Client: The surface at issue on this Alpha/beta hydrolase family protein, from Bacillota, has an exposed loop tryptophan. What should an antibody Fv put against it, and against the surface around it? Here is the hydrolase: MKIACFFPGIGYTADRPLLYYSRKIAKEAGYEIKIVPYGGFESGIFGDSDKMRKAFDTALGQTEEILKDIVFDKYDDILFVSKSVGTAVSSYYADVKKLKIRNVLYTPVPQTMPLIKNEGIIFHGTADPWYEHDAFMADVKDKDFRYYLTEGGDHSLETGDMDRDFDNLKEIMRITEKYIKTDRKH
And here is the starting antibody, heavy and light variable domains: VH: EVQLVQSGAEVKKPGESLKISCKGSGYSITKLFLGWVRQMPGEGLEWLGIILAKDSEKKYSPSFQGQVTISVDKSINTAYLHWSSLKASDTAMYFCARVLFVSGILFSLGGVFNPWGQGTLVTVSS VL: EIQMTQSPSTLSASVGDRVTITCRASQSISDNLAWYQQKPGKAPKLLIYKASTLRSGVPSRFSASGSGTEFTLTISGLQPDDFATYYCQQYYDVPAAFGQGTKVEIK

This is the structural model for those sequences.
């Protein structure tokens, strides 16, 4: 049995392109789909560290509640697909639960990197204002992570040029599809 | 490389308004967080605030809240620091800088500064 | 607000010397500490972030360590270009806070 759990960002829902197409790929590959749609965040959390800490803790608590009835032991392939703050939430959850998973991490934040305990692939935009590119490269080199870069890509892996963004999205989804459809139970 | 070029030195009187600029070159500021830092004569560095130029989301130091306004004009790739009424105590060097997120509390806006603009000296005297 | 205290405020040194600058935070900031160099009339330059990580292009004679509340910057084999004022900066939270600076002067 195969399950794929989807961890959105704040403001980047599971209906946004990276997660939307990843869900379709996973469903096509025979995964049971579980979305972790945490919410109920206070307004004005951006730039308020106390509210941001609370928002993260809230997301963790909601994740525990949403996933509480899943018996992960019955699955031989567990896939976590996450975006932004969701990369930190999903990585923390997997570590605390001692899960053996595969990761697809879209635009991680710096705080995610020490939390990653499982194999996977990471997508980073070289112009992402939330994670400076040279710092990302130092972190992935230190941990020998598999990563893919979108040149000029922001926190959504977008450059602002529609032609380039469509080409980039196609390449990102091809890499993701290959990873998801590859059996890694060795 | 991102380059930040600031407007020239200003000599003003108390009560006058002032807007100093920080122009990005070789890179769109809409892809950046920009910060403003003050250095009073012979003193250290003080954080004034930060702005995400893309959507003008901003945070001020509590010590400067209501005293200055941080803004951007995306059409000319320029950020601003604005006083509606200058005081003699506003005399300082003012730097803009790109804010980089490399670690810290998630989305707290705690970051490091690189690169910096060259600075704008503001002198307020009667 | 998190406060940063540097020591010493000034030190005199000769070319070739090993110098150490200390920075203390009023609360734990983990490794969220940066070091800057500023020369007179110039903008600060980022040297080190994450307490010990050298920025690309920074000479290897610069090193740093620390976590929690105590941090050090070390210059091994001081060069003429290194006579400047050095600032630590916490970025654990906003408002960002800088130490008061350490001026490294030629003896």
């Amino acid at each position: 049995m195969k399950i794929a759990c989807f961890f959105p960002g704040i403001g980047y829902t599971a209906d946004r392109p990276l997660l939307y197409y990843s869900r379709k790929i996973a469903k096509e590959a025979g995964y049971e789909i579980k979305i972790v749609p945490y919410g109920g965040f206070e307004s004005g959390i951006f730039g308020d560290s106390d509210k941001m800490r609370k928002a993260f803790d809230t997301a963790l608590g909601q994740t525990e509640e949403i996933l509480k009835d899943i018996v992960f032991d019955k699955y031989d392939d567990i896939l976590f697909v996450s975006k932004s703050v969701g990369t930190a939430v999903s990585s923390y959850y997997a570590d605390v639960k001692k899960l053996k998973i595969r990761n697809v991490l879209y635009t991680p934040v710096p705080q995610t990197m020490p939390l990653i305990k499982n194999e996977g692939i990471i997508f980073h935009g070289t112009a992402d204002p939330w994670y400076e590119h040279d710092a990302f490269m130092a972190d992935v080199k230190d941990k020998d992570f598999r990563y893919y870069l979108t040149e000029g890509g922001d926190h959504s892996l977008e450059t602002g040029d529609m032609d380039r963004d469509f080409d980039n999205l196609k390449e990102i989804m091809r890499i993701t599809e290959k990873y998801i459809k590859t059996d890694r139970k060795h | 490389e991102v380059q930040l070029v600031q407007s020239g030195a200003e000599v003003k009187k108390p009560g006058e308004s002032l807007k100093i600029s920080c122009k990005g070159s070789g890179y769109s500021i809409t892809k950046l967080f920009l910060g403003w830092v003050r250095q009073m004569p012979g003193e250290g560095l003080e954080w004034l605030g930060i702005i995400l130029a893309k959507d003008s989301e901003k945070k001020y130091s509590p010590s400067f809240q209501g005293q200055v306004t941080i803004s951007v004009d995306k059409s000319i790739n320029t950020a601003y620091l604005h006083w509606s009424s200058l005081k003699a105590s506003d005399t300082a060097m003012y730097f803009c800088a790109r804010v980089l997120f490399v670690s810290g509390i998630l989305f707290s806006l705690g970051g490091v500064f690189n690169p910096w603009g060259q600075g704008t000296l503001v002198t307020v005297s009667s | 607000e998190i406060q940063m205290t540097q020591s010493p405020s000034t030190l005199s040194a000769s070319v070739g010397d090993r110098v150490t600058i200390t920075c203390r935070a009023s609360q734990s900031i983990s490794d969220n500490l940066a070091w800057y160099q500023q020369k007179p009339g110039k903008a600060p330059k980022l040297l080190i972030y994450k307490a010990s990580t050298l920025r690309s292009g920074v000479p290897s004679r610069f090193s740093a360590s620390g976590s929690g509340t105590e941090f050090t910057l070390t210059i091994s084999g001081l060069q003429p270009d290194d006579f400047a004022t050095y600032y630590c900066q916490q970025y654990y939270d906003v408002p960002a806070a800088f130490g008061q600076g350490t001026k490294v002067e030629i003896k």

Consultant: That tryptophan is Trp130, with Phe46 and Pro129 beside it, so part of the site is greasy. Acidic residues, among them Glu132, Asp139 and Asp154, lie around it. Every structure and every effect on binding discussed here is inferred by computation, not observed in an experiment. Antibody residues are numbered sequentially along each chain, and "the parent" means the best design so far.

Client: Start with heavy F107L, in CDR-H3. How does that mutant do?

Consultant: It ranks far worse than the parent. Phe107 lies against the hydrolase's Met52, Val109 and Trp130, and its backbone pairs with that of Gly47. Leu107 still reaches Met52 and Trp130 and adds Val85, but the backbone pairing goes. Nearby, heavy Ser108 leaves Ser49 and heavy Leu109 leaves Trp130. Leucine is smaller and not aromatic, so it probably fills this spot less well. Phe107 stays.

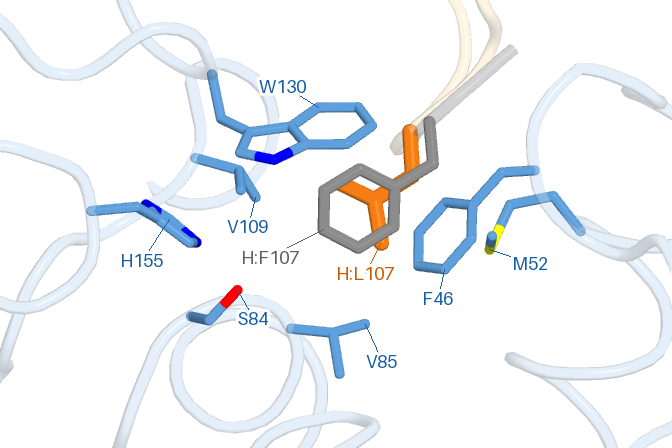
Heavy F107L, with the old side chain in gray, the new one in orange and hydrolase residues including Met52, Val85, Val109 and Trp130 in blue. Only one of the repeated predictions is pictured each time, with dashes for its possible hydrogen bonds; the text goes by what most predictions agree on, which may be fewer bonds.

Client: Heavy S103E is next, a few residues earlier in the same loop.

Consultant: Predicted affinity decreases, and by a large margin. Ser103 only grazes the hydrolase's Pro110 and Gln111, while Glu103 cannot be placed with confidence. The likely problem is a larger, charged side chain where a small one sat. The parent keeps serine.

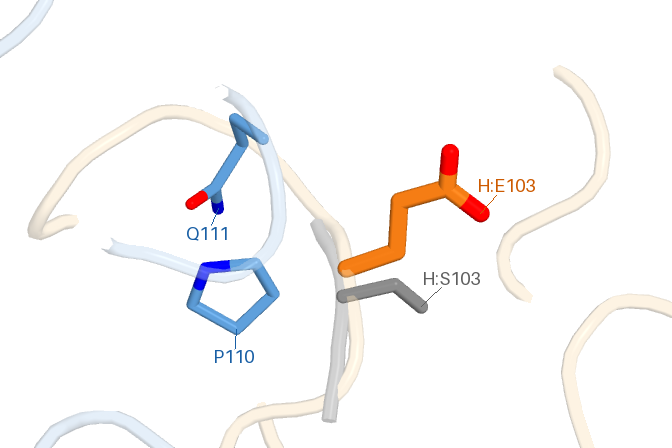
Heavy S103E beside the hydrolase's Pro110 and Gln111.

Client: Now a double mutant, heavy F33Q/F101Q, with one change in CDR-H1 and one in CDR-H3.

Consultant: By the score it is far inferior. In the parent, Phe33 covers Phe46, Pro129 and Trp130. Phe101 also lies on Trp130, and its backbone pairs with that of Glu132. Neither glutamine gets a reliable position. Polar side chains are presumably a poor trade for aromatic ones against this greasy patch, though the pair cannot show which change costs more. Both phenylalanines remain.

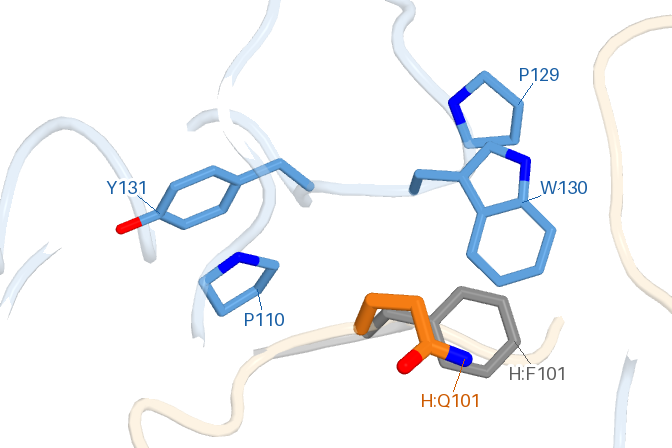
Heavy F101Q, from the double mutant, near the hydrolase's Pro110, Pro129, Trp130 and Tyr131.

Client: And heavy K54E/G104Q, in CDR-H2 and CDR-H3?

Consultant: This mutant outperforms the parent in silico and replaces it, so both changes carry forward. Lys54 had a marginal contact with the hydrolase's Asp154, and Glu54 has no steady one. Gly104 offered only a backbone hydrogen bond to Gln111, whereas Gln104 rests on Pro114 and hydrogen-bonds to Asp139. The whole pose shifts: heavy Lys31 now forms a salt bridge with Asp154 and heavy Ile50 meets Phe46, while heavy Leu106 gives up Val85, Val109 and Gln111. Gln104 may help by supplying a polar side chain where glycine has none, but the two changes arrived together.

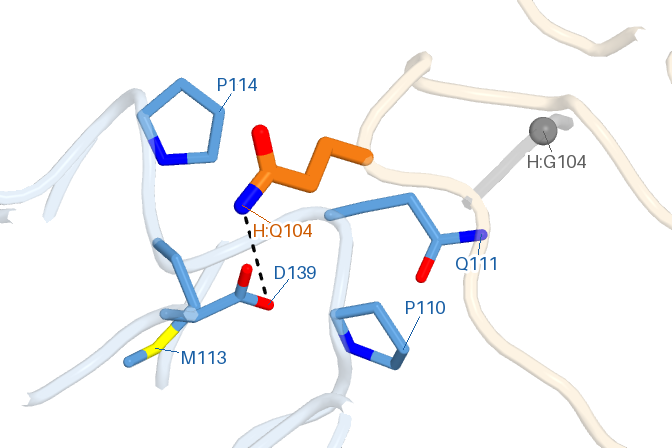
Heavy G104Q, with the old binder laid onto the new pose, near the hydrolase's Pro110, Gln111, Met113, Pro114 and Asp139.

Client: Staying at that position, what does heavy Q104S do?

Consultant: It underperforms the new parent badly in silico. Ser104 still touches Pro114 but loses the hydrogen bond to Asp139, perhaps because serine is too short to reach it. As a single change, this shows that the predictions value Gln104 over serine in this parent.

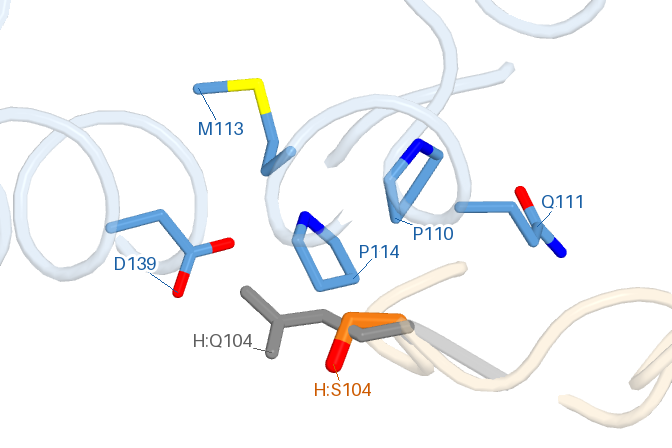
Heavy Q104S near the hydrolase's Pro110, Gln111, Met113, Pro114 and Asp139.

Client: Heavy L100G/V102R changes two residues on either side of Phe101.

Consultant: The mutant ranks far worse. Leu100 lies against the hydrolase's Glu132 and Val102 against Ala135; neither replacement has a dependable position. Glycine removes a side chain and arginine brings a long, charged one, so lost hydrophobic contact is a plausible cause. The share of each change is unknown, and the parent is unchanged.

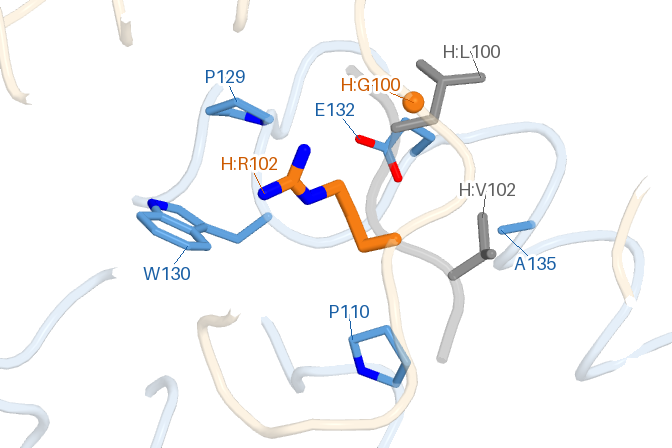
Heavy L100G and V102R near the hydrolase's Pro110, Pro129, Trp130, Glu132 and Ala135.

Client: What if heavy K31N, in CDR-H1, is combined with Q104S?

Consultant: Predicted affinity again decreases greatly. Lys31 loses its salt bridge with Asp154, since asparagine carries no charge, and Asn31 makes only faint contact with Ala127, Pro129 and Asp154. Ser104 again keeps Pro114 and loses Asp139. Q104S alone already ranks far worse, so this result cannot say what K31N costs. Lys31 and Gln104 both stay.

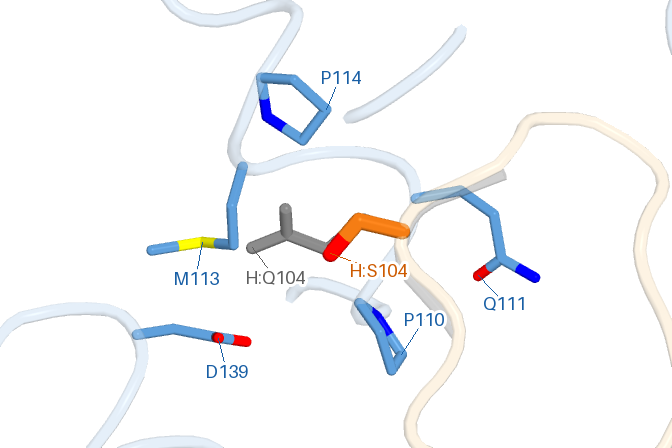
Heavy Q104S, from the double mutant with K31N, near the hydrolase's Pro110, Gln111, Met113, Pro114 and Asp139.

Client: Heavy F107Y/S108F returns to the aromatic at 107 and adds another beside it.

Consultant: It is inferior by the score, though not drastically. In the current pose Phe107 sits on the hydrolase's Met52, Arg53 and Phe56; Tyr107 keeps the last two. Phe108 retains the backbone hydrogen bond to Gln111 and adds contact with Ser49. Gln104, Leu106 and Leu109 gain Pro110, Tyr92 and Trp130 respectively. Against that, Phe101 loses its backbone pairing with Glu132, Val102 loses Ala135 and Leu109 loses Gly47. The extra bulk may disturb the rest of the loop, but the changes cannot be separated. Neither is kept.

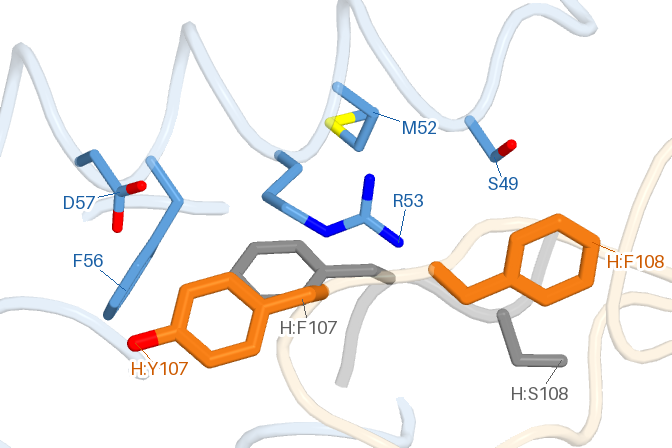
Heavy F107Y and S108F near the hydrolase's Ser49, Met52, Arg53, Phe56 and Asp57.

Client: Heavy F33E tests CDR-H1 by itself.

Consultant: It ranks far worse than the parent. Phe33 still covers Phe46, Pro129 and Trp130, and Glu33 has no trustworthy placement there. A negative charge is likely a poor match for that greasy surface. Phe33 remains.

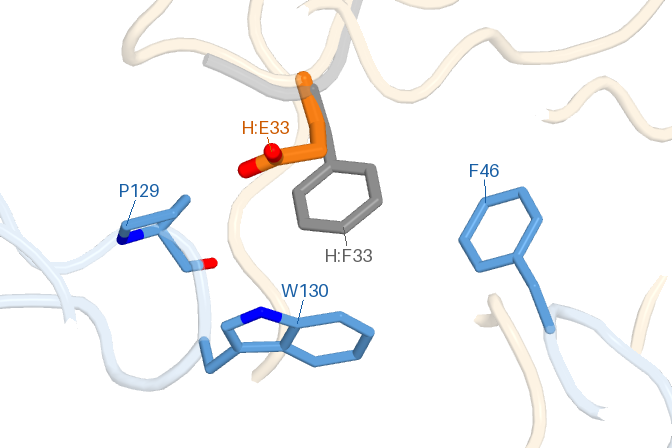
Heavy F33E, with the variant laid onto the earlier design's pose, near the hydrolase's Phe46, Pro129 and Trp130.

Client: Next, heavy L106Q with light V94L, so CDR-H3 and CDR-L3 change together.

Consultant: The double mutant underperforms in silico. Leu106 rests on the hydrolase's Phe56; Gln106 instead touches Gln111 and hydrogen-bonds to its backbone. Light Val94 lies against Gly47, a contact that Leu94 nearly loses, and light Asp93 drops its hydrogen bond to Ser49. Swapping a greasy side chain for a polar one beside Phe56 may contribute, but the pair leaves that open. Both original residues stay.

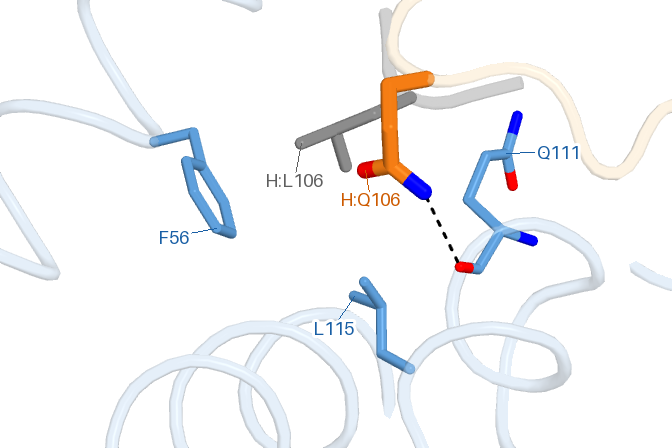
Heavy L106Q near the hydrolase's Phe56, Gln111 and Leu115.

Client: And heavy F107Q, alone?

Consultant: Predicted affinity falls far below the parent's. Phe107's contacts with Met52, Arg53 and Phe56 give way to a backbone hydrogen bond to Arg53. Leu106 gains Gln111, but Ser108 loses its backbone hydrogen bond to that residue. Polar glutamine probably cannot replace the aromatic packing. Phe107 holds its place.

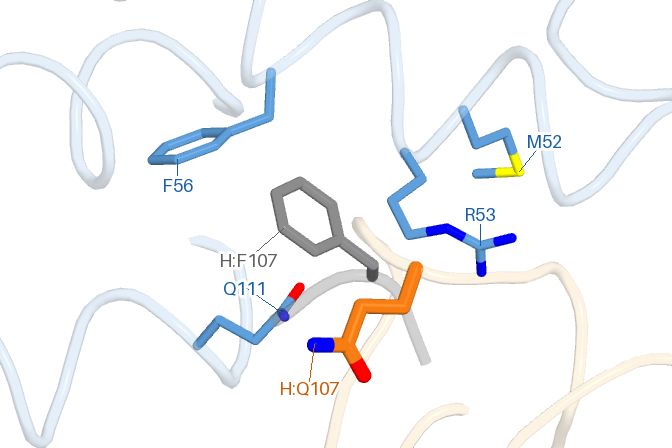
Heavy F107Q near the hydrolase's Met52, Arg53, Phe56 and Gln111.

Client: Heavy L109P puts a proline near the end of CDR-H3. What follows?

Consultant: This mutant is superior by the score and becomes the parent, now carrying K54E, G104Q and L109P. Leu109 touches the hydrolase's Gly47, Asp48, Ser49 and Met52, while Pro109 keeps only Gly47 and Ser49. Leu106 gains Gln111, and light Asp93 loses its hydrogen bond to Ser49. The contacts alone do not explain the gain; proline's restricted backbone may steady the loop.

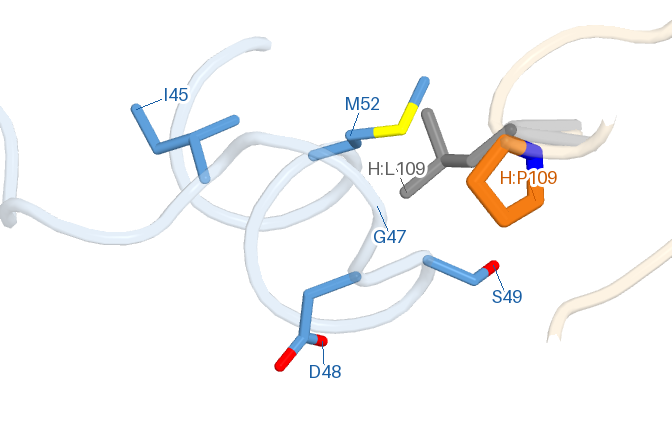
Heavy L109P near the hydrolase's Ile45, Gly47, Asp48, Ser49 and Met52.

Client: Then heavy F101M/I105V, two more changes in CDR-H3.

Consultant: It ranks better, so both changes join the parent. Met101 keeps what Phe101 had: contact with Trp130 and backbone pairing with Glu132. Val105, like Ile105, merely skims Gln111. Methionine is still hydrophobic, which fits the retained contact, but nothing in the contacts accounts for the improvement or assigns it to either change.

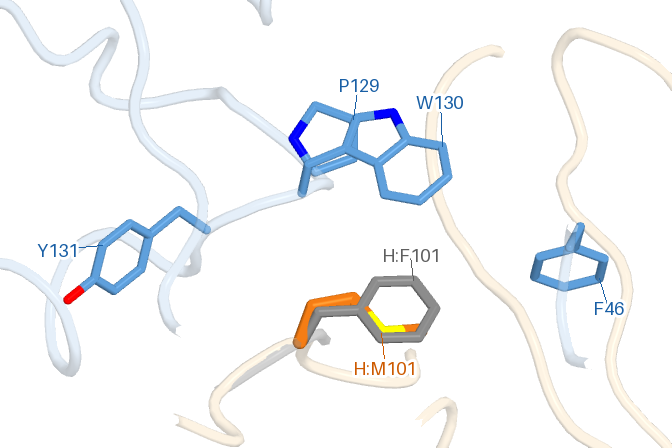
Heavy F101M near the hydrolase's Phe46, Pro129, Trp130 and Tyr131.

Client: What about heavy L106I/P109T?

Consultant: It ranks worse than the parent. Ile106 keeps Gln111 and adds Phe56. Thr109 keeps Gly47 and Ser49 and adds Asp48 and Met52, and light Asp93 regains its hydrogen bond to Ser49. Yet Phe107 loses both its backbone hydrogen bond to Ser49 and its contact with Met52. That loss may outweigh the gains, although the two changes cannot be judged apart. Leu106 and Pro109 stay.

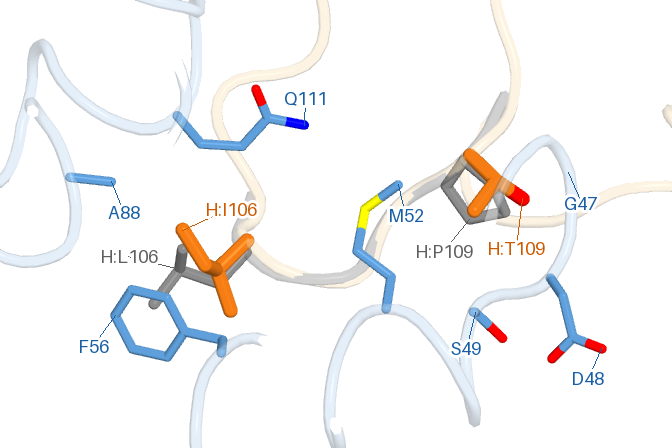
Heavy L106I and P109T near the hydrolase's Gly47, Asp48, Ser49, Met52, Phe56, Ala88 and Gln111.

Client: So which design finishes on top?

Consultant: The parent with heavy K54E, F101M, G104Q, I105V and L109P, which ranks far better than the start; its light chain is unchanged. Its sequence is: VH: EVQLVQSGAEVKKPGESLKISCKGSGYSITKLFLGWVRQMPGEGLEWLGIILAEDSEKKYSPSFQGQVTISVDKSINTAYLHWSSLKASDTAMYFCARVLMVSQVLFSPGGVFNPWGQGTLVTVSS VL: EIQMTQSPSTLSASVGDRVTITCRASQSISDNLAWYQQKPGKAPKLLIYKASTLRSGVPSRFSASGSGTEFTLTISGLQPDDFATYYCQQYYDVPAAFGQGTKVEIK

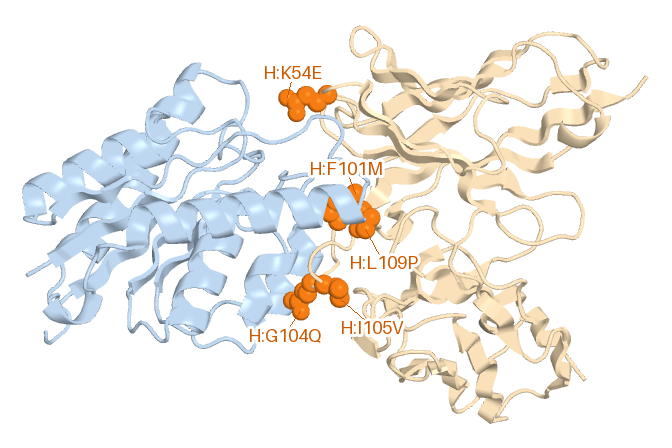
The whole final complex, with the hydrolase in pale blue, the binder in pale orange and the side chains that differ from the start as orange spheres.

Client: What, then, does this target want from a binder?

Consultant: The predictions favor hydrophobic side chains over the greasy patch. Heavy Phe33 serves Phe46, Pro129 and Trp130, where glutamate fails alone and glutamine fails in a pair. At heavy 101, phenylalanine and methionine both suit Trp130, while glutamine appears only in that same failed pair. Heavy 107 wants phenylalanine: leucine and glutamine each rank far worse alone, and tyrosine ranks worse alongside S108F.

Around the patch, polarity and charge should match the hydrolase. Gln104 reaches Asp139 and clearly beats serine, though its advantage over glycine came with K54E. Heavy Lys31 and Lys59 pair with Asp154 and Asp48, and light Lys50 and Arg55 with Asp139 and with Glu132 and Asp134. Those lysines and the arginine look sensible to keep, but only Lys31 was varied, and never alone.

Elsewhere in CDR-H3, the predictions favor small Ser103 over glutamate and Pro109 over leucine. Keeping Leu100, Val102 and Leu106 is the safer choice, with less certainty because their replacements were tested only in pairs. What to avoid is a polar or charged side chain facing Trp130, and a change that costs Phe107 its place. Counting contacts is not enough either: L109P makes fewer at its own position and still ranks better.